Researcher: The target is a DUF1642 domain-containing protein from Globicatella, possibly just one domain of it. Its site is a stretch of beta sheet rich in aromatic residues, bordered by acidic loops and the C-terminal tail.

The target sequence is: MGLFDWFKKKTSSEKSAEESLNTNTPDANPVYKIVTPGLHLSTHKTTTTDPSIEDIQSALTMAVNAYDEYVLLEWIDDTKQKTYLYGVGFGTTYHIEYRPQNGQKGYAYVREGVPLEEAQQLYLAFKMSHQVTIDFQWQWLEVE

The starting design, an 83-residue minibinder, is: MTASELRRRFVEEVLEKYDLELDEIRPRIGPPGPPRVSSTKPFVVDLRYEEDGKAVTYLYYRGELKAKAVLDGDEVSIEFLDL

How do they fit together?

Modeller: All the structures and binding changes here come from computation, with no laboratory measurement. The binder's first helix lies against the target's N65 to D68 loop. Its first strand crosses target V88, F90 and H95, and binder I29 makes a backbone hydrogen bond to target Y86. Each mutant is compared with the parent, meaning the best design so far.

Researcher: Would R26->Y be a step backward for this binder?

Modeller: No, it is a large predicted step forward, and becomes the parent. In the first strand, arginine touches target H95 and V143 and forms a salt bridge with E97. Tyrosine gives up V143, keeps H95 and hydrogen-bonds to E97, as the binder resettles. A ring with a hydroxyl probably serves both neighbours with less flexibility to lose.

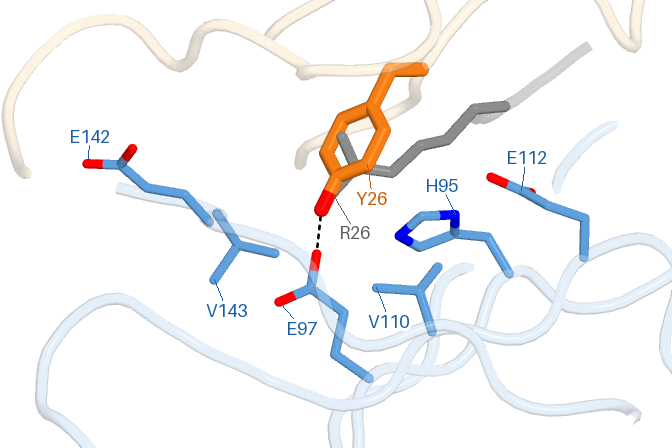
R26->Y near target H95, E97 and V143, with the old side chain gray, the new one orange and target residues blue. Only one of the repeated predictions is pictured each time, with dashes for its possible hydrogen bonds; some don't hold up in repeat predictions, and the text doesn't count them.

Researcher: Any binding benefit from P32->F?

Modeller: Yes, a predicted benefit, so it is carried forward. The proline, in the loop after that strand, has no lasting contact, whereas phenylalanine rests against target Y84 and Y86, plausibly covering exposed aromatic surface. The binder also moves, bringing its P31 to target V31 and Y70, and its R28 into a salt bridge with target E97.

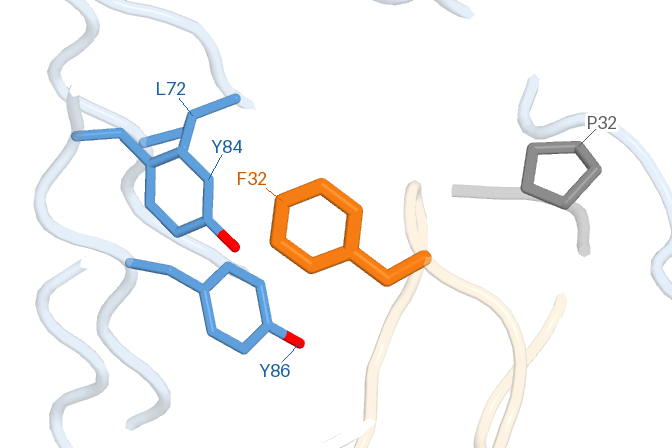
P32->F near target Y84 and Y86, with the old binder laid onto the new pose.

Researcher: Briefly, what is the expected effect of R9->Q/G33->S/R48->V?

Modeller: Much weaker binding is expected, and the parent stays. Position 9 is off the interface, the new serine only grazes the target's tail, and valine drops R48's faint contact with target N24 and T25. The binder shifts, losing the hydrogen bond from its S4 to target A66 and the contacts of its L47 and Y49 with target D68 and H44. No single mutation can be blamed.

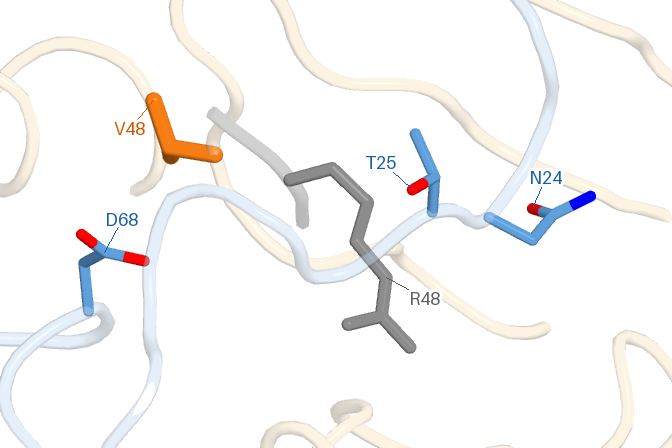
R48->V with target N24, T25 and D68.

Researcher: Would K17->Q set the binder back?

Modeller: No, the prediction is more like standing still, so the parent is kept. Neither side chain at this helix position holds a contact with the target.

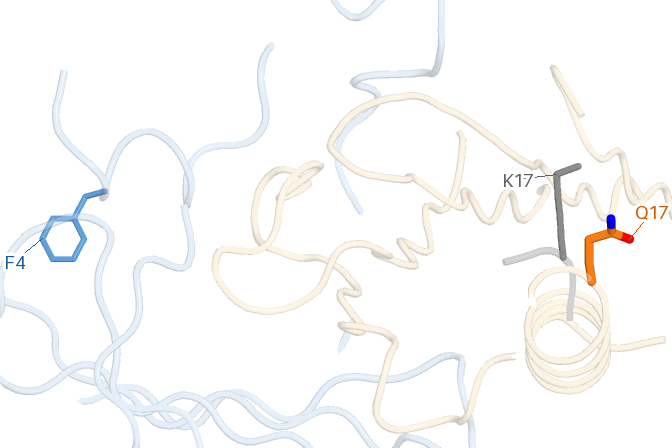
K17->Q with target F4.

Researcher: Is there anything to gain from R7->Y?

Modeller: No, it is a predicted liability and is dropped. Arginine in the first helix lies against target Y67, while tyrosine reaches both Y67 and F90. The extra contact doesn't explain the loss, though the bulky ring may push the binder into a poorer position.

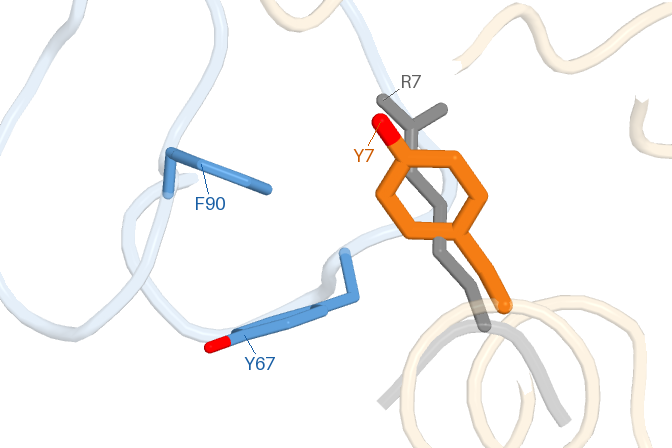
R7->Y with target Y67 and F90.

Researcher: What should I expect from R28->F/V37->I/F80->Y?

Modeller: Weaker predicted binding, so the parent stands. Phenylalanine meets target Y86 but gives up R28's salt bridge with target E97 and hydrogen bond to the V143 backbone. Isoleucine engages the target's tail more closely than valine, binder R36 takes over E97, and position 80 stays clear. Losing R28's polar links may outweigh these gains, but its effect isn't isolated.

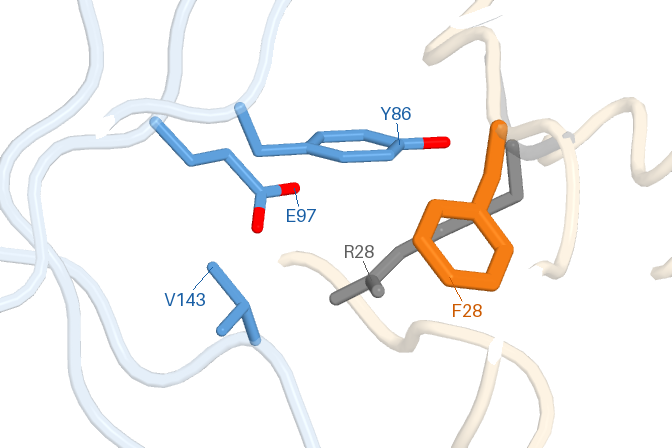
R28->F with target Y86, E97 and V143.

Researcher: Would V11->G/E13->A/P34->V be a step backward?

Modeller: Yes, predicted binding worsens sharply, with no reliable placement of the binder, and the mutant is discarded. Of these positions, only V11 has a steady contact in the parent, with target F90. Glycine removes that hydrophobic side chain and can loosen a helix, making it the likeliest suspect, though unproven.

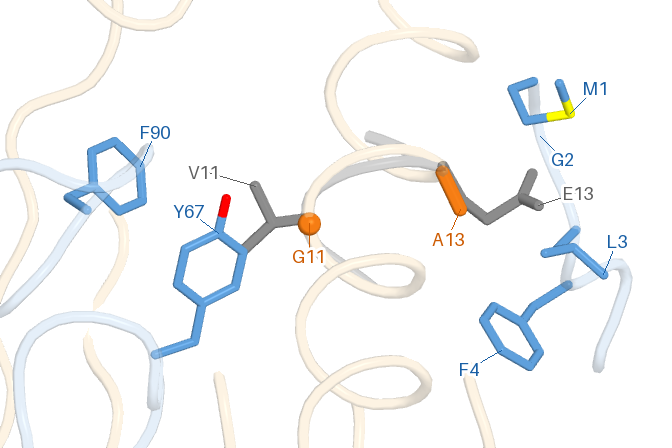
V11->G/E13->A with target Y67, F90 and N-terminal residues M1 to F4.

Researcher: Does binding benefit from R8->N/K41->M/R48->K?

Modeller: No, a heavy loss is predicted, again without a trustworthy complex, so the parent remains. There, R8 lies along target Y67 and hydrogen-bonds to the N65 backbone, K41 pairs with target E112, and R48 only brushes the target. Asparagine may be too short and methionine cannot form a salt bridge, so either could contribute.

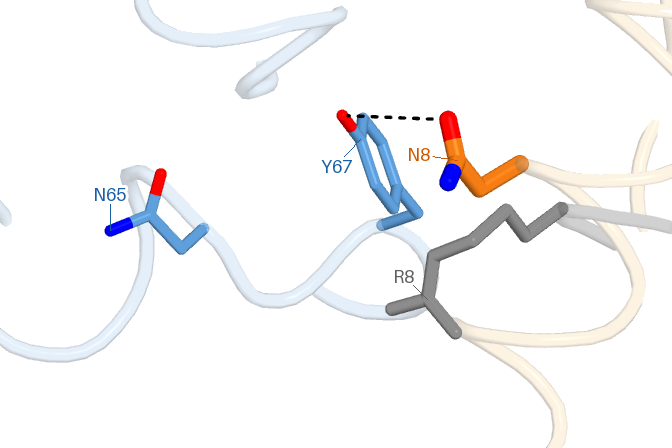
R8->N with target N65 and Y67.

Researcher: In short, what is P27->I expected to do?

Modeller: It is expected to diminish binding greatly, leaving the docking uncertain, and is not kept. This first-strand proline sits against target F90 and H95. Since isoleucine is also hydrophobic, proline's compact shape or its constraint on the backbone probably matters.

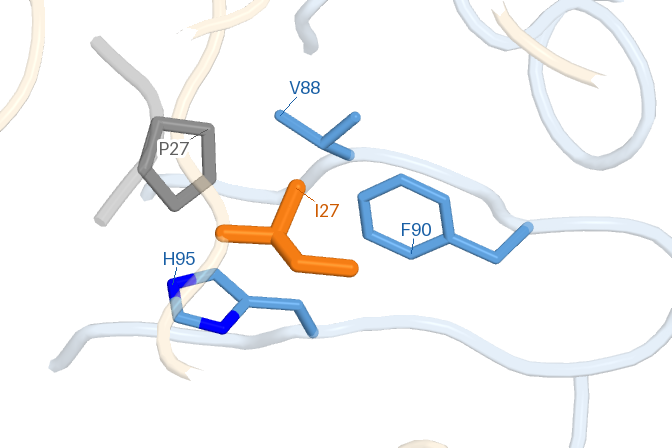
P27->I with target V88, F90 and H95.

Researcher: Would Y49->F cost the binder anything?

Modeller: Yes, predicted binding worsens, so tyrosine stays. In the second strand, it touches target H44, while phenylalanine touches both H44 and D68 as the binder moves. No lost contact explains this, but a hydroxyl may suit the acidic D68 better than a bare ring does.

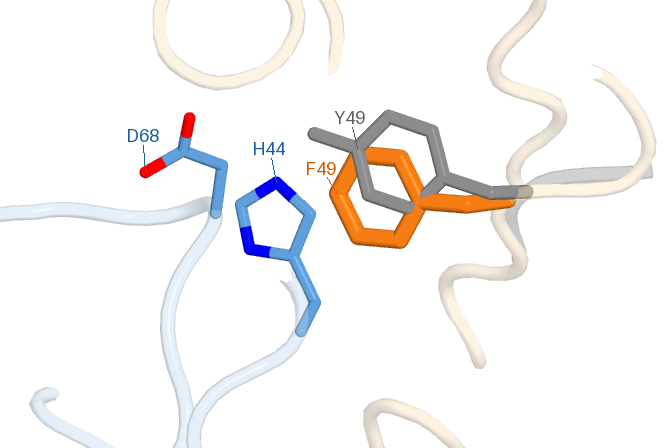
Y49->F near target H44 and D68, with the old binder laid onto the new pose.

Researcher: Any benefit from I25->V/P31->E/Y49->L?

Modeller: None, the combination is a predicted liability and is set aside. Valine still reaches target F90, but glutamate loses P31's contacts with target V31, Y70 and Y86, and leucine no longer meets target H44. Binder R7 gains a salt bridge with target D68, while binder R28 loses its own with E97. Both vacated ring positions are plausible causes.

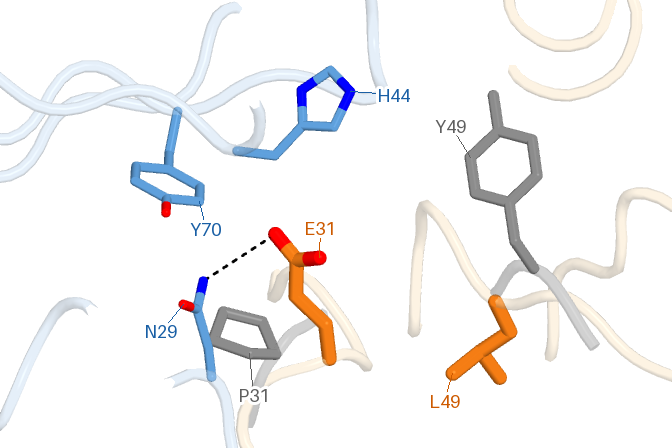
P31->E/Y49->L near target H44 and Y70, with the old binder laid onto the new pose.

Researcher: What is the expected effect of P35->K?

Modeller: It is expected to enhance binding, and this mutant is the new parent. The loop proline only skims target V143 and E144, whereas lysine hydrogen-bonds to the V143 backbone. Proline has no hydrogen to donate, and a positive charge should suit this acidic tail. As the binder adjusts, its S4 gains a backbone hydrogen bond with target D68 and its V11 meets target Y67, though its R28 lets go of E97.

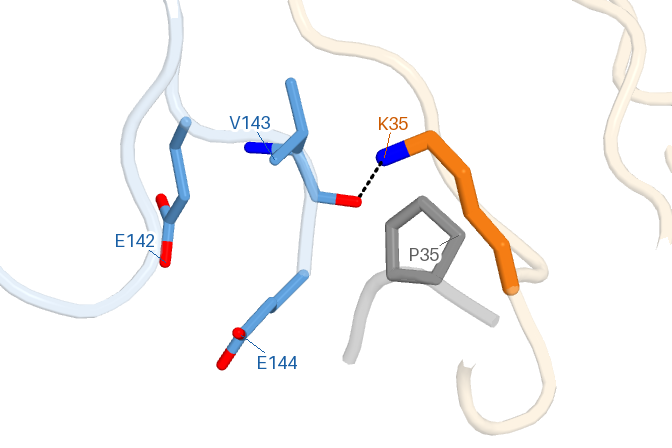
P35->K with target E142, V143 and E144.

Researcher: Would I29->P/F32->P/R48->K be a step backward?

Modeller: Yes, a large one in the prediction, so the parent holds. Proline at 29 loses the backbone hydrogen bond to target Y86 and the contacts with D68, E69 and Y70, consistent with its lack of a backbone NH. Proline at 32 leaves target Y84 and Y86, undoing the earlier gain, and position 48 makes no contact either way. Both prolines could contribute.

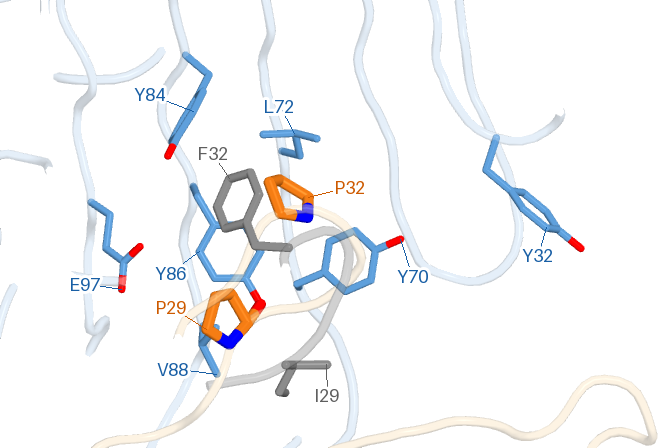
I29->P/F32->P with target Y70, Y84, Y86 and V88.

Researcher: Does K41->R/Y49->F/E75->W offer any benefit?

Modeller: No, it is predicted to hurt, and is left behind. Arginine preserves the salt bridge to target E112, and position 75 is away from the interface. In this parent, Y49 hydrogen-bonds to the target's D68 backbone, and phenylalanine loses that bond while keeping H44. This fits the loss seen with Y49->F alone, although the other mutations may play a part.

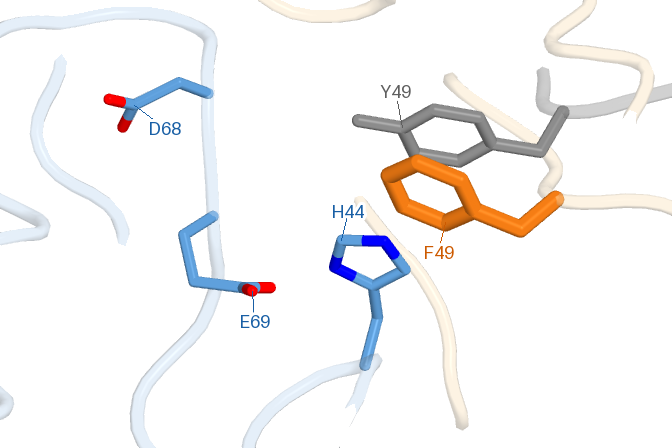
Y49->F with target H44, D68 and E69.

Researcher: What should L65->P do?

Modeller: Essentially no effect is expected, and the parent is unchanged. Neither residue at this position in the binder's fourth strand engages the target. Proline can disrupt strands, so this is no assurance about the binder's stability.

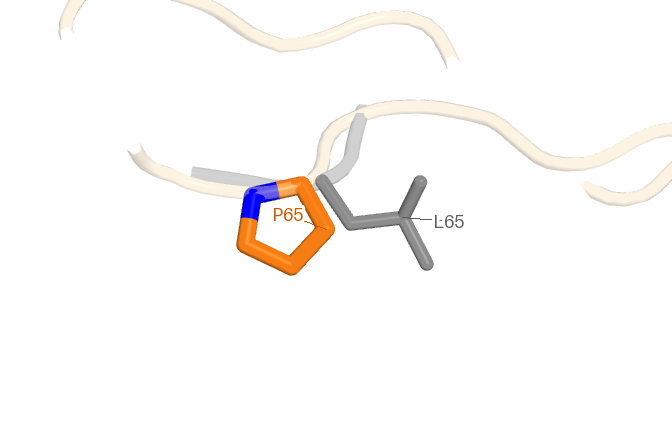
L65->P, with no target residue close enough to be drawn.

Researcher: Would R7->G/P34->S/A55->V set the binder back?

Modeller: No, it is a predicted step forward and takes over as parent. Glycine gives up R7's side-chain contact and hydrogen bond with target Y67, while positions 34 and 55 make no steady contact before or after. The binder shifts, and its A3 reaches target D68. Less bulk at 7 may let the helix settle, which would fit tyrosine's poorer showing, but the credit cannot be assigned.

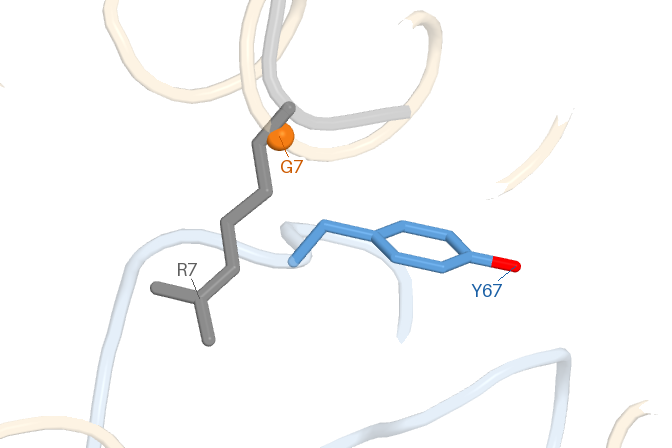
R7->G near target Y67, with the old binder laid onto the new pose.

Researcher: Which design is best overall?

Modeller: That last parent, which carries R7->G/R26->Y/P32->F/P34->S/P35->K/A55->V. It is predicted to bind far better than the start, with a confidently modelled interface.

Its sequence is: MTASELGRRFVEEVLEKYDLELDEIYPRIGPFGSKRVSSTKPFVVDLRYEEDGKVVTYLYYRGELKAKAVLDGDEVSIEFLDL

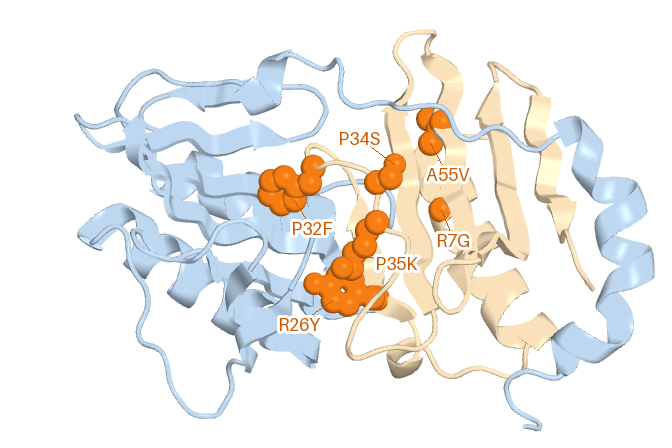
The final complex, with the target pale blue, the binder pale orange and side chains that differ from the start as orange spheres.

Researcher: So what does this target want from a binder?

Modeller: The predictions favor rings against its sheet: tyrosine at binder position 26 for target H95 and E97, proline at 27 for F90 and H95, and phenylalanine at 32 for Y84 and Y86. Around the edges, they favor lysine at 35 for the target's tail and tyrosine, with its hydroxyl, at 49 for H44 and D68.

Other preferences rest on contacts and combined mutations, so they are less certain. Hydrophobic binder residues V11, L22 and I25 surround target F90, I29 supplies a backbone bond to target Y86, and P31 meets the target's tyrosines. Binder S4 and R8 hold the N65 to D68 loop, R28 holds the V143 backbone, and a positive charge at 41 pairs with target E112.

The predictions argue against tyrosine at binder position 7, isoleucine at 27 and phenylalanine at 49, and more tentatively against glycine at 11 or proline at 29. Extra contacts alone are a poor guide, since several mutants gain them and still lose predicted binding.